# Mutations in an antibody Fv modelled against a plasmid stabilization system protein

The target was a plasmid stabilization system protein from Planctomycetaceae.

Target sequence: MARIILTAAAKNDLATIWSYIANDNPTAADKLLAQIDATFDLIRKSSDIGFSVENISPGLRCKPVKRNYLIFYKVSDSDIYIVHVLHAARDYERLFPS

Starting heavy-chain and light-chain sequences, each numbered sequentially: VH: EVQLVESGGGLIQPGGSLRLSCAASGFSFDDYGMSWVRQAPGKGLEWVSVIYAKYIIYYADSVKGRFTISRDNSKNTLYLQMSSLRAEDTAVYYCARVYYRNLDYWGQGTMVTVSS VL: DIQMTQSPFTLSASVGDRVTITCRASQSVNKSLNWYQQKPGKAPKLLIYAASNLQSGVPSRFSGSESGTDFTLTISSLQPEDFATYYCQQHFGGPWTFGQGTKVEIK

Here is the predicted structure of the unmutated complex.
């Protein structure tokens, strides 16, 4: 069965979301994290639900999540590597040197 | 009625491993994050870990790399796999339900003693 | 990490007294602050969330307030069942952190 594997970069992204979005609305951070987690499981079940972004990095796929977040992932040997979780407004192409 | 019942505590030697369980009932387990919090004898509360659903997990620095939180939603059960245990891990371990970052319901705890 | 500093560490009071417990955060936590009550041999119980909101089933003699990074739990008229240890906890930033606790004892 396919596994979800969080890279160090993705873990850092999620820690930033966990720590940063809890302004006057801690509900927003928890809801977003739950939606991202659920989307990881959807990607595990069907890795082709994201669209290809080969122009950014070879083999890279992207799945949008509510609140303008993007899940960037690669598939290797049936496993799903979550590479980044970033807000769509960021200049994220700089984070993918290859 | 929300109930959380921890189990799996006991006496273990330093360097050993132990798995804690928390059986949940009285609520839709899948809809809530879950957390472990510990309390050393005579000391205050220390947050250990949180799991939101399946993949998004955070740990206190003192336990990173040694402890693994997990859950089985089909069994309404939260787990804490502890390894490389140290004397300073000696504590009562509570599981708690997370609701909007609040720890709104707690179990009664299970005691872990790490001693030669 | 965000440090939470409680004072006093121990407080002696009589039934009927007004009791005030203070918690100071090392940086802004906004209103992401909770208060818990713990009786000996028991698990903590959530009293107050978001600095000032009473959890369901908590008596109205409990109240919370905030000013900047200073947070206060007040018990307006102490009852026999209120002798316990009280903890503040921030959840603004990870890792989540608790104050050291304030033990309220009978005088």
């Amino acid at each position: 069965m396919a596994r979800i594997i969080l890279t160090a970069a993705a873990k850092n992204d999620l820690a930033t979301i966990w720590s940063y979005i809890a302004n006057d609305n801690p509900t927003a951070a928890d809801k977003l994290l739950a939606q991202i987690d659920a989307t990881f499981d959807l990607i595990r079940k069907s890795s082709d639900i994201g669209f290809s972004v080969e122009n950014i990095s070879p083999g890279l796929r992207c799945k949008p999540v509510k609140r303008n977040y993007l899940i960037f992932y690669k598939v290797s040997d049936s496993d799903i590597y979550i590479v980044h979780v970033l807000h769509a407004a960021r200049d994220y192409e700089r984070l993918f040197p290859s | 009625e929300v109930q959380l019942v921890e189990s799996g505590g006991g006496l273990i030697q330093p360097g050993g491993s132990l798995r804690l369980s928390c059986a949940a009932s009285g609520f839709s387990f899948d809809d809530y994050g879950m957390s472990w919090v510990r309390q050393a004898p005579g000391k205050g509360l220390e947050w250990v870990s949180v799991i939101y659903a399946k993949y998004i997990i955070y740990y206190a620095d003192s336990v990173k790399g040694r402890f693994t939180i997990s859950r089985d939603n089909s069994k309404n059960t939260l787990y804490l796999q502890m390894s490389s245990l140290r004397a300073e891990d000696t504590a009562v371990y509570y599981c708690a339900r997370v609701y909007y970052r609040n720890l709104d319901y707690w179990g009664q705890g299970t005691m872990v003693t790490v001693s030669s | 990490d965000i440090q939470m500093t409680q004072s006093p560490f121990t407080l002696s009071a009589s039934v009927g007294d007004r009791v005030t417990i203070t918690c100071r955060a090392s940086q802004s936590v906004n209103k992401s602050l909770n208060w818990y009550q713990q009786k000996p041999g028991k698990a903590p119980k959530l009293l107050i969330y978001a600095a000032s909101n009473l959890q369901s089933g908590v008596p109205s003699r409990f109240s919370g307030s905030e000013s900047g990074t200073d947070f206060t739990l007040t018990i307006s008229s102490l009852q026999p069942e209120d002798f316990a240890t009280y903890y503040c906890q921030q959840h603004f930033g990870g890792p989540w952190t608790f104050g050291q606790g304030t033990k309220v004892e009978i005088k």

All structures and changes in binding described here came from computation, not experiment.

## Trial 1. Heavy-chain Y55Q + Y58R + Y100S

In CDR-H2, Tyr55 packed against target Ile4, Asp37, Phe40 and Asp41, with hydrogen bonds to Asp37, Asp41 and Arg44. Tyr58 lay against target Leu14, Ala15 and Trp18, and Tyr100 of CDR-H3 against target Thr27. Predicted affinity declined sharply from the starting design, which remained the parent sequence. No reliable complex was obtained. Removing three aromatic rings probably cost considerable packing, but no single mutation could be blamed.

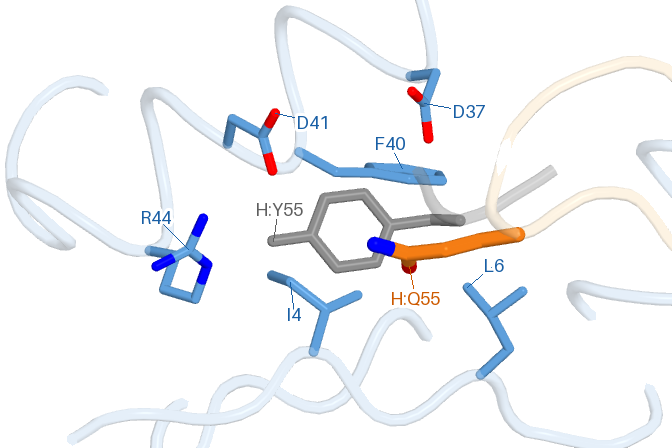
Heavy-chain Y55Q near target Ile4, Asp37, Phe40 and Asp41, with the old side chain gray, the new one orange and target residues blue. Only one of the repeated predictions is pictured each time, with dashes for its possible hydrogen bonds; the discussion ignores those that don't recur across predictions.

## Trial 2. Heavy-chain R101A

Arg101 of CDR-H3 packed against and hydrogen-bonded to target Trp18 and Asp30, also forming a salt bridge with the latter. R101A was predicted to impair binding severely and was discarded. The variant could not be placed on the target with confidence. Alanine has neither the reach nor the charge of arginine, and either loss may have mattered.

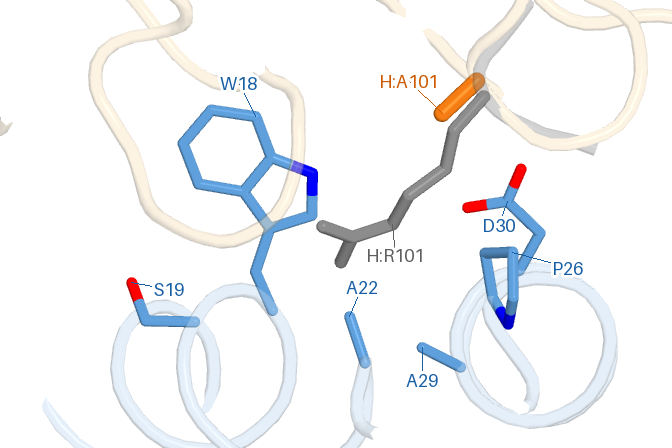
Heavy-chain R101A overlaid on the parent pose, near target Trp18, Ala22 and Asp30.

## Trial 3. Heavy-chain A53G + Y100S

Ala53 of CDR-H2 rested against target Asp37, and Tyr100 against target Thr27. Predicted binding went up, and the double mutant became the parent sequence. Gly53 only grazed Asp37, whereas Ser100 kept the packing on Thr27 and added a hydrogen bond to it. Light-chain Phe92 also reached target Asn23. A small hydroxyl side chain plausibly suited the polar threonine, although the two mutations were not separated.

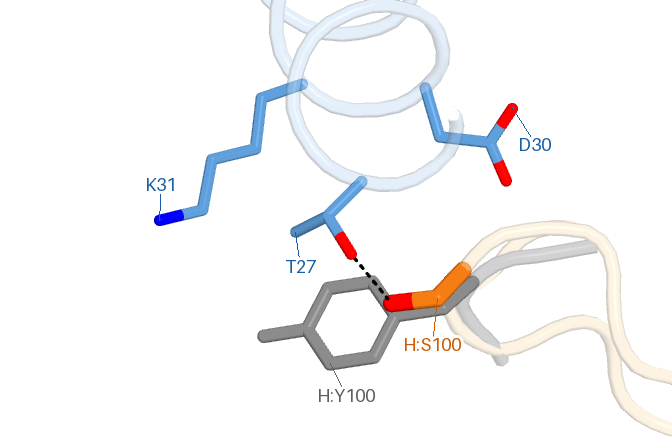
Heavy-chain Y100S beside target Thr27, Asp30 and Lys31.

## Trial 4. Heavy-chain R101N + light-chain H91F

Heavy-chain Arg101 now spanned target Trp18, Ala22, Pro26 and Asp30, and light-chain His91 of CDR-L3 touched target Pro26. Modelled affinity fell below that of the parent sequence, which was kept. Both new side chains packed only on Trp18. The salt bridge to Asp30 disappeared, as did hydrogen bonds from heavy-chain Tyr52 and Ser100 to target Asp30 and Thr27, respectively. The short, neutral asparagine probably could not replace arginine, though H91F may have contributed.

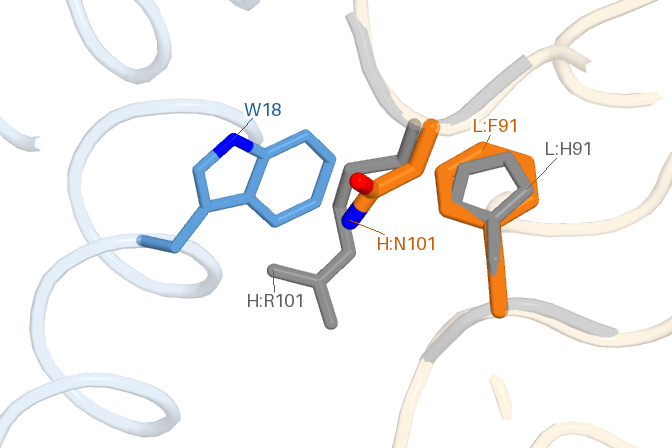
Heavy-chain R101N + light-chain H91F at target Trp18, with the old binder overlaid on the new pose.

## Trial 5. Heavy-chain Y55L

Tyr55 covered target Ile4, Asp37, Phe40 and Asp41, hydrogen-bonding to Asp41 and, through its own backbone, to Asp37. The calculation indicated a large impairment, and Y55L was not retained. No dependable pose emerged. Leucine is hydrophobic but lacks a flat ring and a polar group, which suggested that hydrophobicity alone was insufficient at this partly acidic patch.

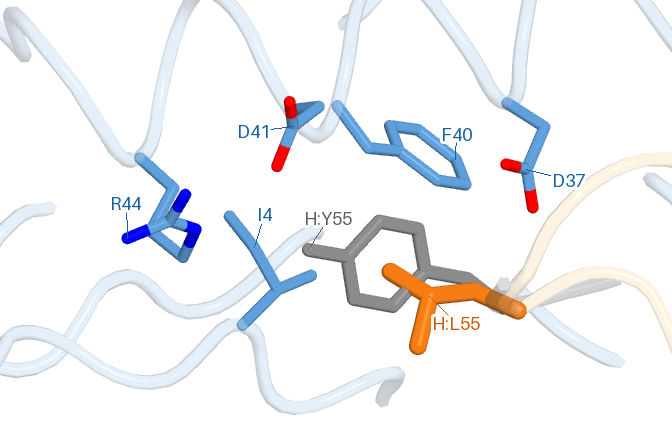
Heavy-chain Y55L near target Ile4, Asp37, Phe40, Asp41 and Arg44.

## Trial 6. Heavy-chain Y52K + Y55L

Tyr52 of CDR-H2 packed against target Trp18, Asp30 and Leu33 and hydrogen-bonded to the first two, while Tyr55 occupied the patch around target Phe40 and Asp41. Computed binding went down, leaving the parent sequence unchanged. Lys52 preserved the packing and formed a salt bridge with Asp30, perhaps explaining why the decline was milder than with Y55L alone. Leu55 reached target Ile4 and Phe40 but not Asp41, which also lost its salt bridge to heavy-chain Lys54. Leaving that acid unpartnered was a likely cost.

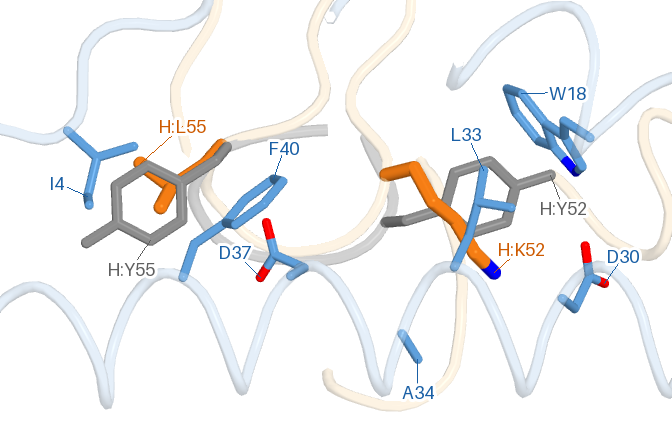
Heavy-chain Y52K + Y55L with target Ile4, Trp18, Asp30, Leu33 and Phe40.

## Trial 7. Light-chain N30R

Asn30 of CDR-L1 hydrogen-bonded to the backbone of target Asn23. Predicted affinity showed no real departure from the parent sequence, and the mutation was not adopted. Arg30 made the same bond. Either side chain can donate to a backbone carbonyl, and the added charge apparently found no partner.

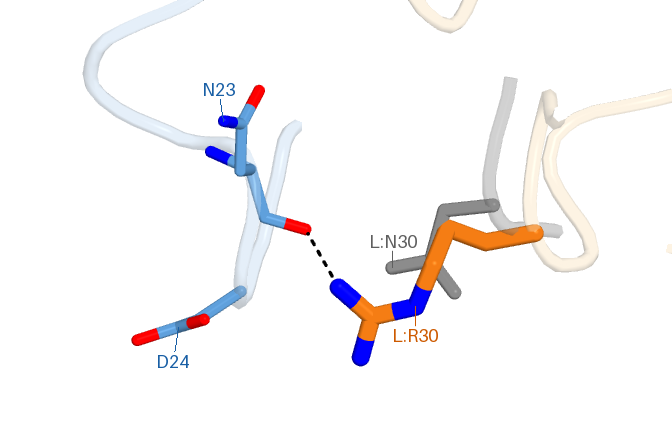
Light-chain N30R beside target Asn23 and Asp24.

## Trial 8. Heavy-chain S100G

Ser100 packed against target Thr27 and hydrogen-bonded to it. S100G was predicted to improve binding and was carried forward. The pose shifted, and Gly100 formed a backbone hydrogen bond with target Asp30. Heavy-chain Tyr55 gained a bond to target Arg44, and heavy-chain Tyr58 exchanged its bond to the backbone of target Leu14 for one to that of Lys11. Removing the side chain probably let the loop settle differently against the helix, outweighing the lost Thr27 bond.

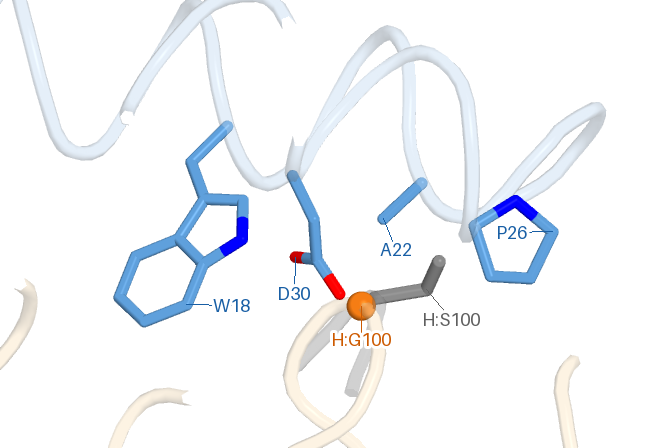
Heavy-chain S100G near target Trp18, Ala22, Pro26 and Asp30, with the old binder overlaid on the new pose.

## Trial 9. Light-chain N30G

In the shifted pose, Asn30 made only marginal contact with target Asn23. Modelled binding went down, and asparagine was kept. Gly30 was equally marginal, so local contacts did not explain the result. Heavy-chain Tyr58, Val98 and Tyr99 lost contacts with target Ala15, Trp18 and Pro26, respectively, hinting at an indirect effect on how the Fv sat.

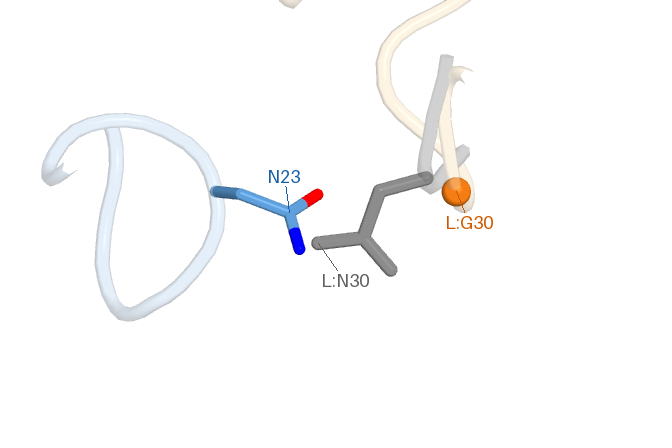
Light-chain N30G near target Asn23, with the old binder overlaid on the new pose.

## Trial 10. Heavy-chain Y52P + G53R + Y55H

Tyr52 lay against target Trp18, Asp30, Leu33 and Ala34 and bonded to the Asp30 backbone. Gly53 scarcely reached target Asp37, and Tyr55 filled the Phe40 patch, with hydrogen bonds to target Asp37, Asp41 and Arg44. Predicted affinity improved, and the triple mutant became the parent sequence.

Pro52 retained the packing on Trp18 and Leu33, while Arg53 took over the bond to the Asp30 backbone and extended along Leu33, Ala34 and Asp37. His55 kept all of the tyrosine's contacts except the Arg44 bond, consistent with a polar aromatic ring suiting this site. Heavy-chain Val50 and Gly100 also gained contacts with Trp18. Proline may have stiffened the loop, but the gain could be assigned only to the combination.

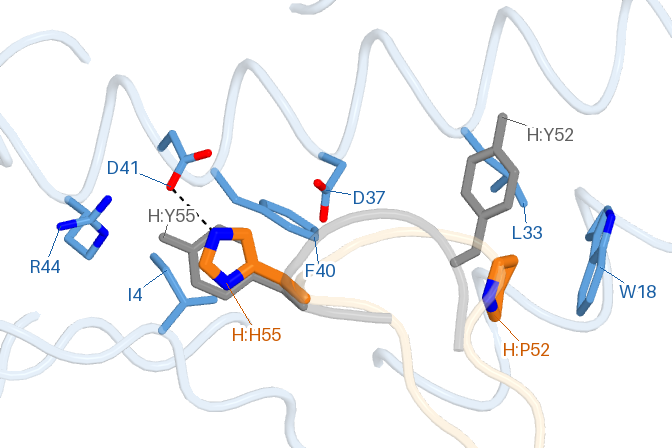
Heavy-chain Y52P + Y55H with target Ile4, Trp18, Leu33, Asp37, Phe40 and Asp41.

## Trial 11. Heavy-chain R53K + G100V + light-chain N30D

Heavy-chain Arg53 ran along the target helix from Asp30 to Asp37, and the backbone of heavy-chain Gly100 bonded to target Trp18 and Asp30. Light-chain Asn30 just grazed target Asn23. A large impairment was predicted, and the set was rejected. Lys53 lost the Asp30 bond and the Leu33 contact, while light-chain Asp30 remained peripheral. Val100 touched target Pro26 but made neither backbone bond, and heavy-chain Tyr99 lost target Pro26 and Thr27. The branched valine may have displaced CDR-H3, although it was not tested alone.

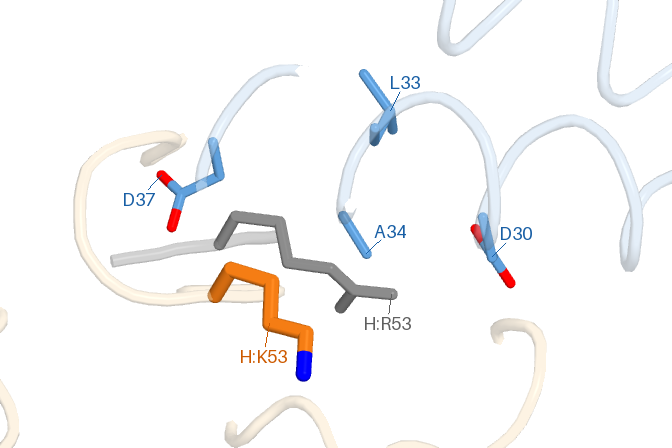
Heavy-chain R53K alongside target Asp30, Leu33, Ala34 and Asp37.

## Trial 12. Heavy-chain I56Y + light-chain F92Y

Heavy-chain Ile56 of CDR-H2 packed against target Leu14 and Phe40, whereas light-chain Phe92 of CDR-L3 only brushed target Ser19. Computed binding dropped steeply, and neither mutation was kept. No convincing complex was modelled. A bulky phenol may have fitted poorly at the hydrophobic site held by isoleucine, making I56Y the likelier, though unproven, cause.

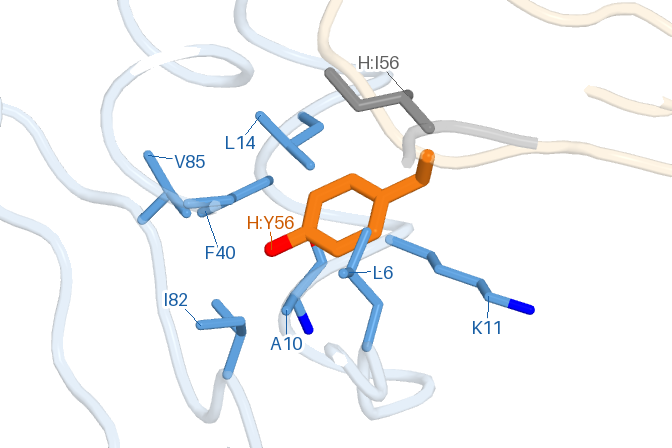
Heavy-chain I56Y overlaid on the parent pose, near target Leu6, Lys11, Leu14 and Phe40.

## Trial 13. Heavy-chain H55Y + R101E

His55 occupied the patch formed by target Ile4, Asp37, Phe40 and Asp41. Arg101, no longer in a salt bridge, packed against target Trp18, Ser19 and Ala22. Predicted affinity fell far below that of the parent sequence, which was retained. Tyr55 preserved the histidine's contacts and regained the bond to target Arg44. Glu101 bonded to Ser19 but lost Ala22, and heavy-chain Val50 and Arg53 lost packing on target Trp18 and Leu33, respectively. Since tyrosine had been accommodated earlier, the charge reversal on an acidic target face was the more plausible cause.

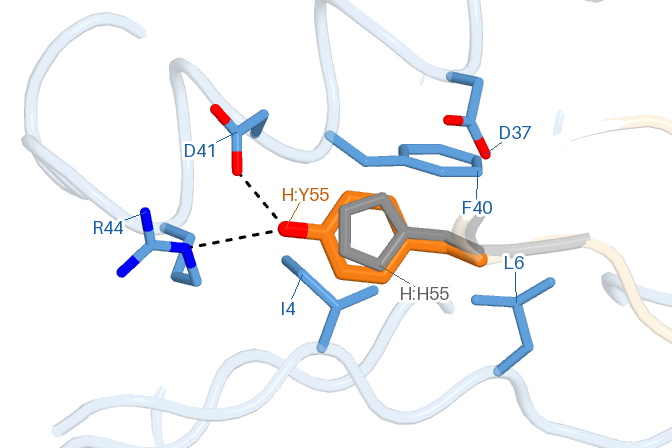
Heavy-chain H55Y near target Ile4, Asp37, Phe40, Asp41 and Arg44.

## Trial 14. Heavy-chain I56M

Ile56 bridged target Leu14 and Phe40, which lie on separate helices. I56M was predicted to be strongly detrimental and was dropped. The model gave no trustworthy pose. Methionine is also hydrophobic but longer and more flexible, so this result, like that with tyrosine, suggested that the compact, branched shape of isoleucine mattered.

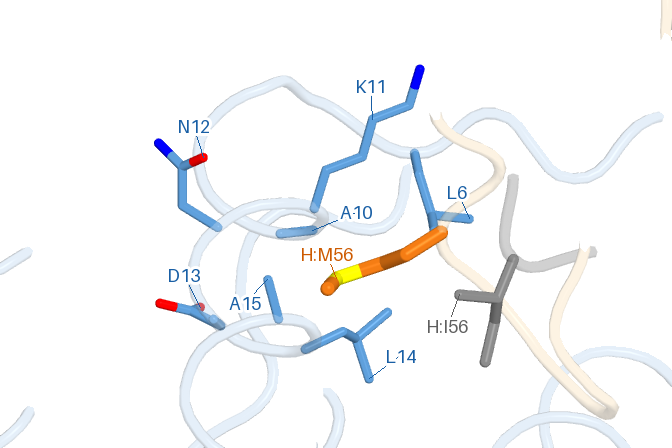
Heavy-chain I56M overlaid on the parent pose, near target Leu6, Lys11, Leu14 and Ala15.

## Trial 15. Heavy-chain H55K + G100W

His55 packed on the patch around target Phe40 and bonded to target Asp37 and Asp41, while the Gly100 backbone bonded to target Trp18 and Asp30. Modelled binding went down markedly, and the parent sequence stood. The placement of the variant was uncertain. Lysine could complement the acids but offers no ring, and tryptophan may have crowded the close approach that glycine allowed. Either could have accounted for the loss.

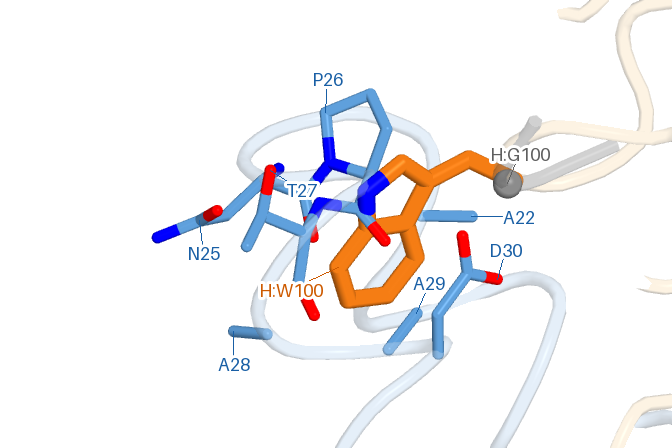
Heavy-chain G100W overlaid on the parent pose, near target Ala22, Pro26, Thr27 and Asp30.

## Trial 16. Heavy-chain R53G + V98A + Y99H

Arg53 contacted target Asp30, Leu33, Ala34 and Asp37. In CDR-H3, Val98 packed against target Trp18, and Tyr99 touched target Pro26 and hydrogen-bonded to Thr27. Predicted affinity was essentially unchanged, and the mutations were not adopted. His99 reproduced both tyrosine contacts, but Gly53 and Ala98 hardly reached the target, and heavy-chain Gly100 lost its Trp18 bond. The contacts did not explain this tolerance; the lost ones may have been dispensable, or the mutations may have offset one another.

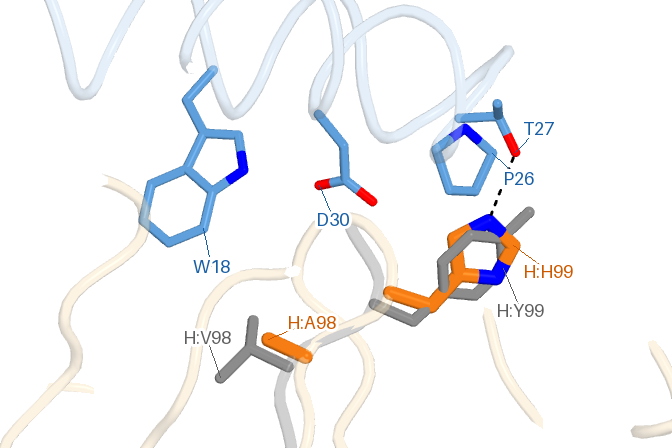
Heavy-chain V98A + Y99H with target Trp18, Pro26, Thr27 and Asp30.

## Trial 17. Heavy-chain Y58F + R101H + light-chain N30D

Heavy-chain Tyr58 packed against target Lys11, Ala15 and Trp18 and hydrogen-bonded to the backbones of the first two. Heavy-chain Arg101 covered target Trp18, Ser19 and Ala22, and light-chain Asn30 lay at the fringe near target Asn23. The prediction was a severe impairment, and the set was discarded. Phe58 packed on target Leu14, Ala15 and Trp18 but, lacking a hydroxyl, made neither bond. His101 kept the arginine's packing, light-chain Asp30 stayed marginal, and heavy-chain Gly100 lost its Trp18 bond. The missing hydrogen bonds and the more negative net charge were both plausible causes.

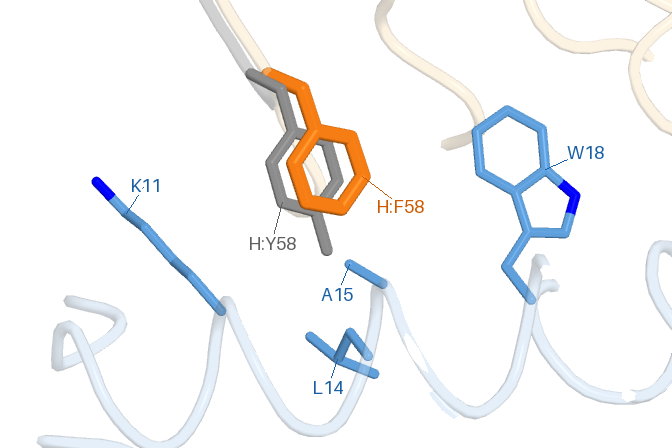
Heavy-chain Y58F beside target Lys11, Leu14, Ala15 and Trp18.

## Final design and preferences of the target

The best design arose in trial 10 and differed from the start by heavy-chain Y52P + A53R + Y55H + Y100G. Its predicted binding was far better than that of the starting Fv, and its interface was modelled with confidence.

Final sequences: VH: EVQLVESGGGLIQPGGSLRLSCAASGFSFDDYGMSWVRQAPGKGLEWVSVIPRKHIIYYADSVKGRFTISRDNSKNTLYLQMSSLRAEDTAVYYCARVYGRNLDYWGQGTMVTVSS VL: DIQMTQSPFTLSASVGDRVTITCRASQSVNKSLNWYQQKPGKAPKLLIYAASNLQSGVPSRFSGSESGTDFTLTISSLQPEDFATYYCQQHFGGPWTFGQGTKVEIK

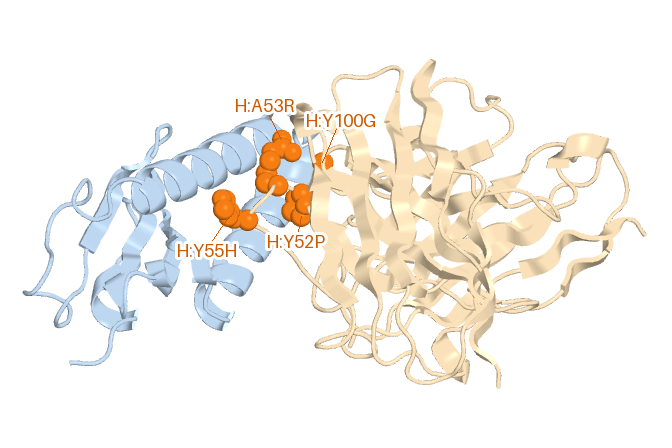
The final complex, with the target pale blue, the binder pale orange and side chains that differ from the start as orange spheres.

The predictions favored an interface carried by CDR-H2 and CDR-H3 across a largely helical target face. Target Trp18 was its center, contacted by heavy-chain Val50, Pro52, Tyr58, Val98, Gly100 and Arg101 and by light-chain Trp96.

In the heavy chain, they favored a polar aromatic residue at position 55, histidine or tyrosine, able to pack on target Ile4 and Phe40 while bonding to Asp41. Isoleucine was preferred at 56, against target Leu14 and Phe40, and glycine at 100, with its backbone bonded to the target. Arginine was preferred at 101, where every variant with a replacement fared worse. Tyrosine at 58, bonded to the target backbone, also appeared worth keeping, although it was changed only in combinations. Pro52 and Arg53 worked as part of a set, and positions 53, 98 and 99 tolerated a joint substitution.

The predictions argued against heavy-chain Leu55, Met56 and Ala101, and against light-chain Gly30, each of which was tested alone. Less directly, they disfavored bulky or branched residues in place of heavy-chain Gly100, and added negative charge facing this acidic surface.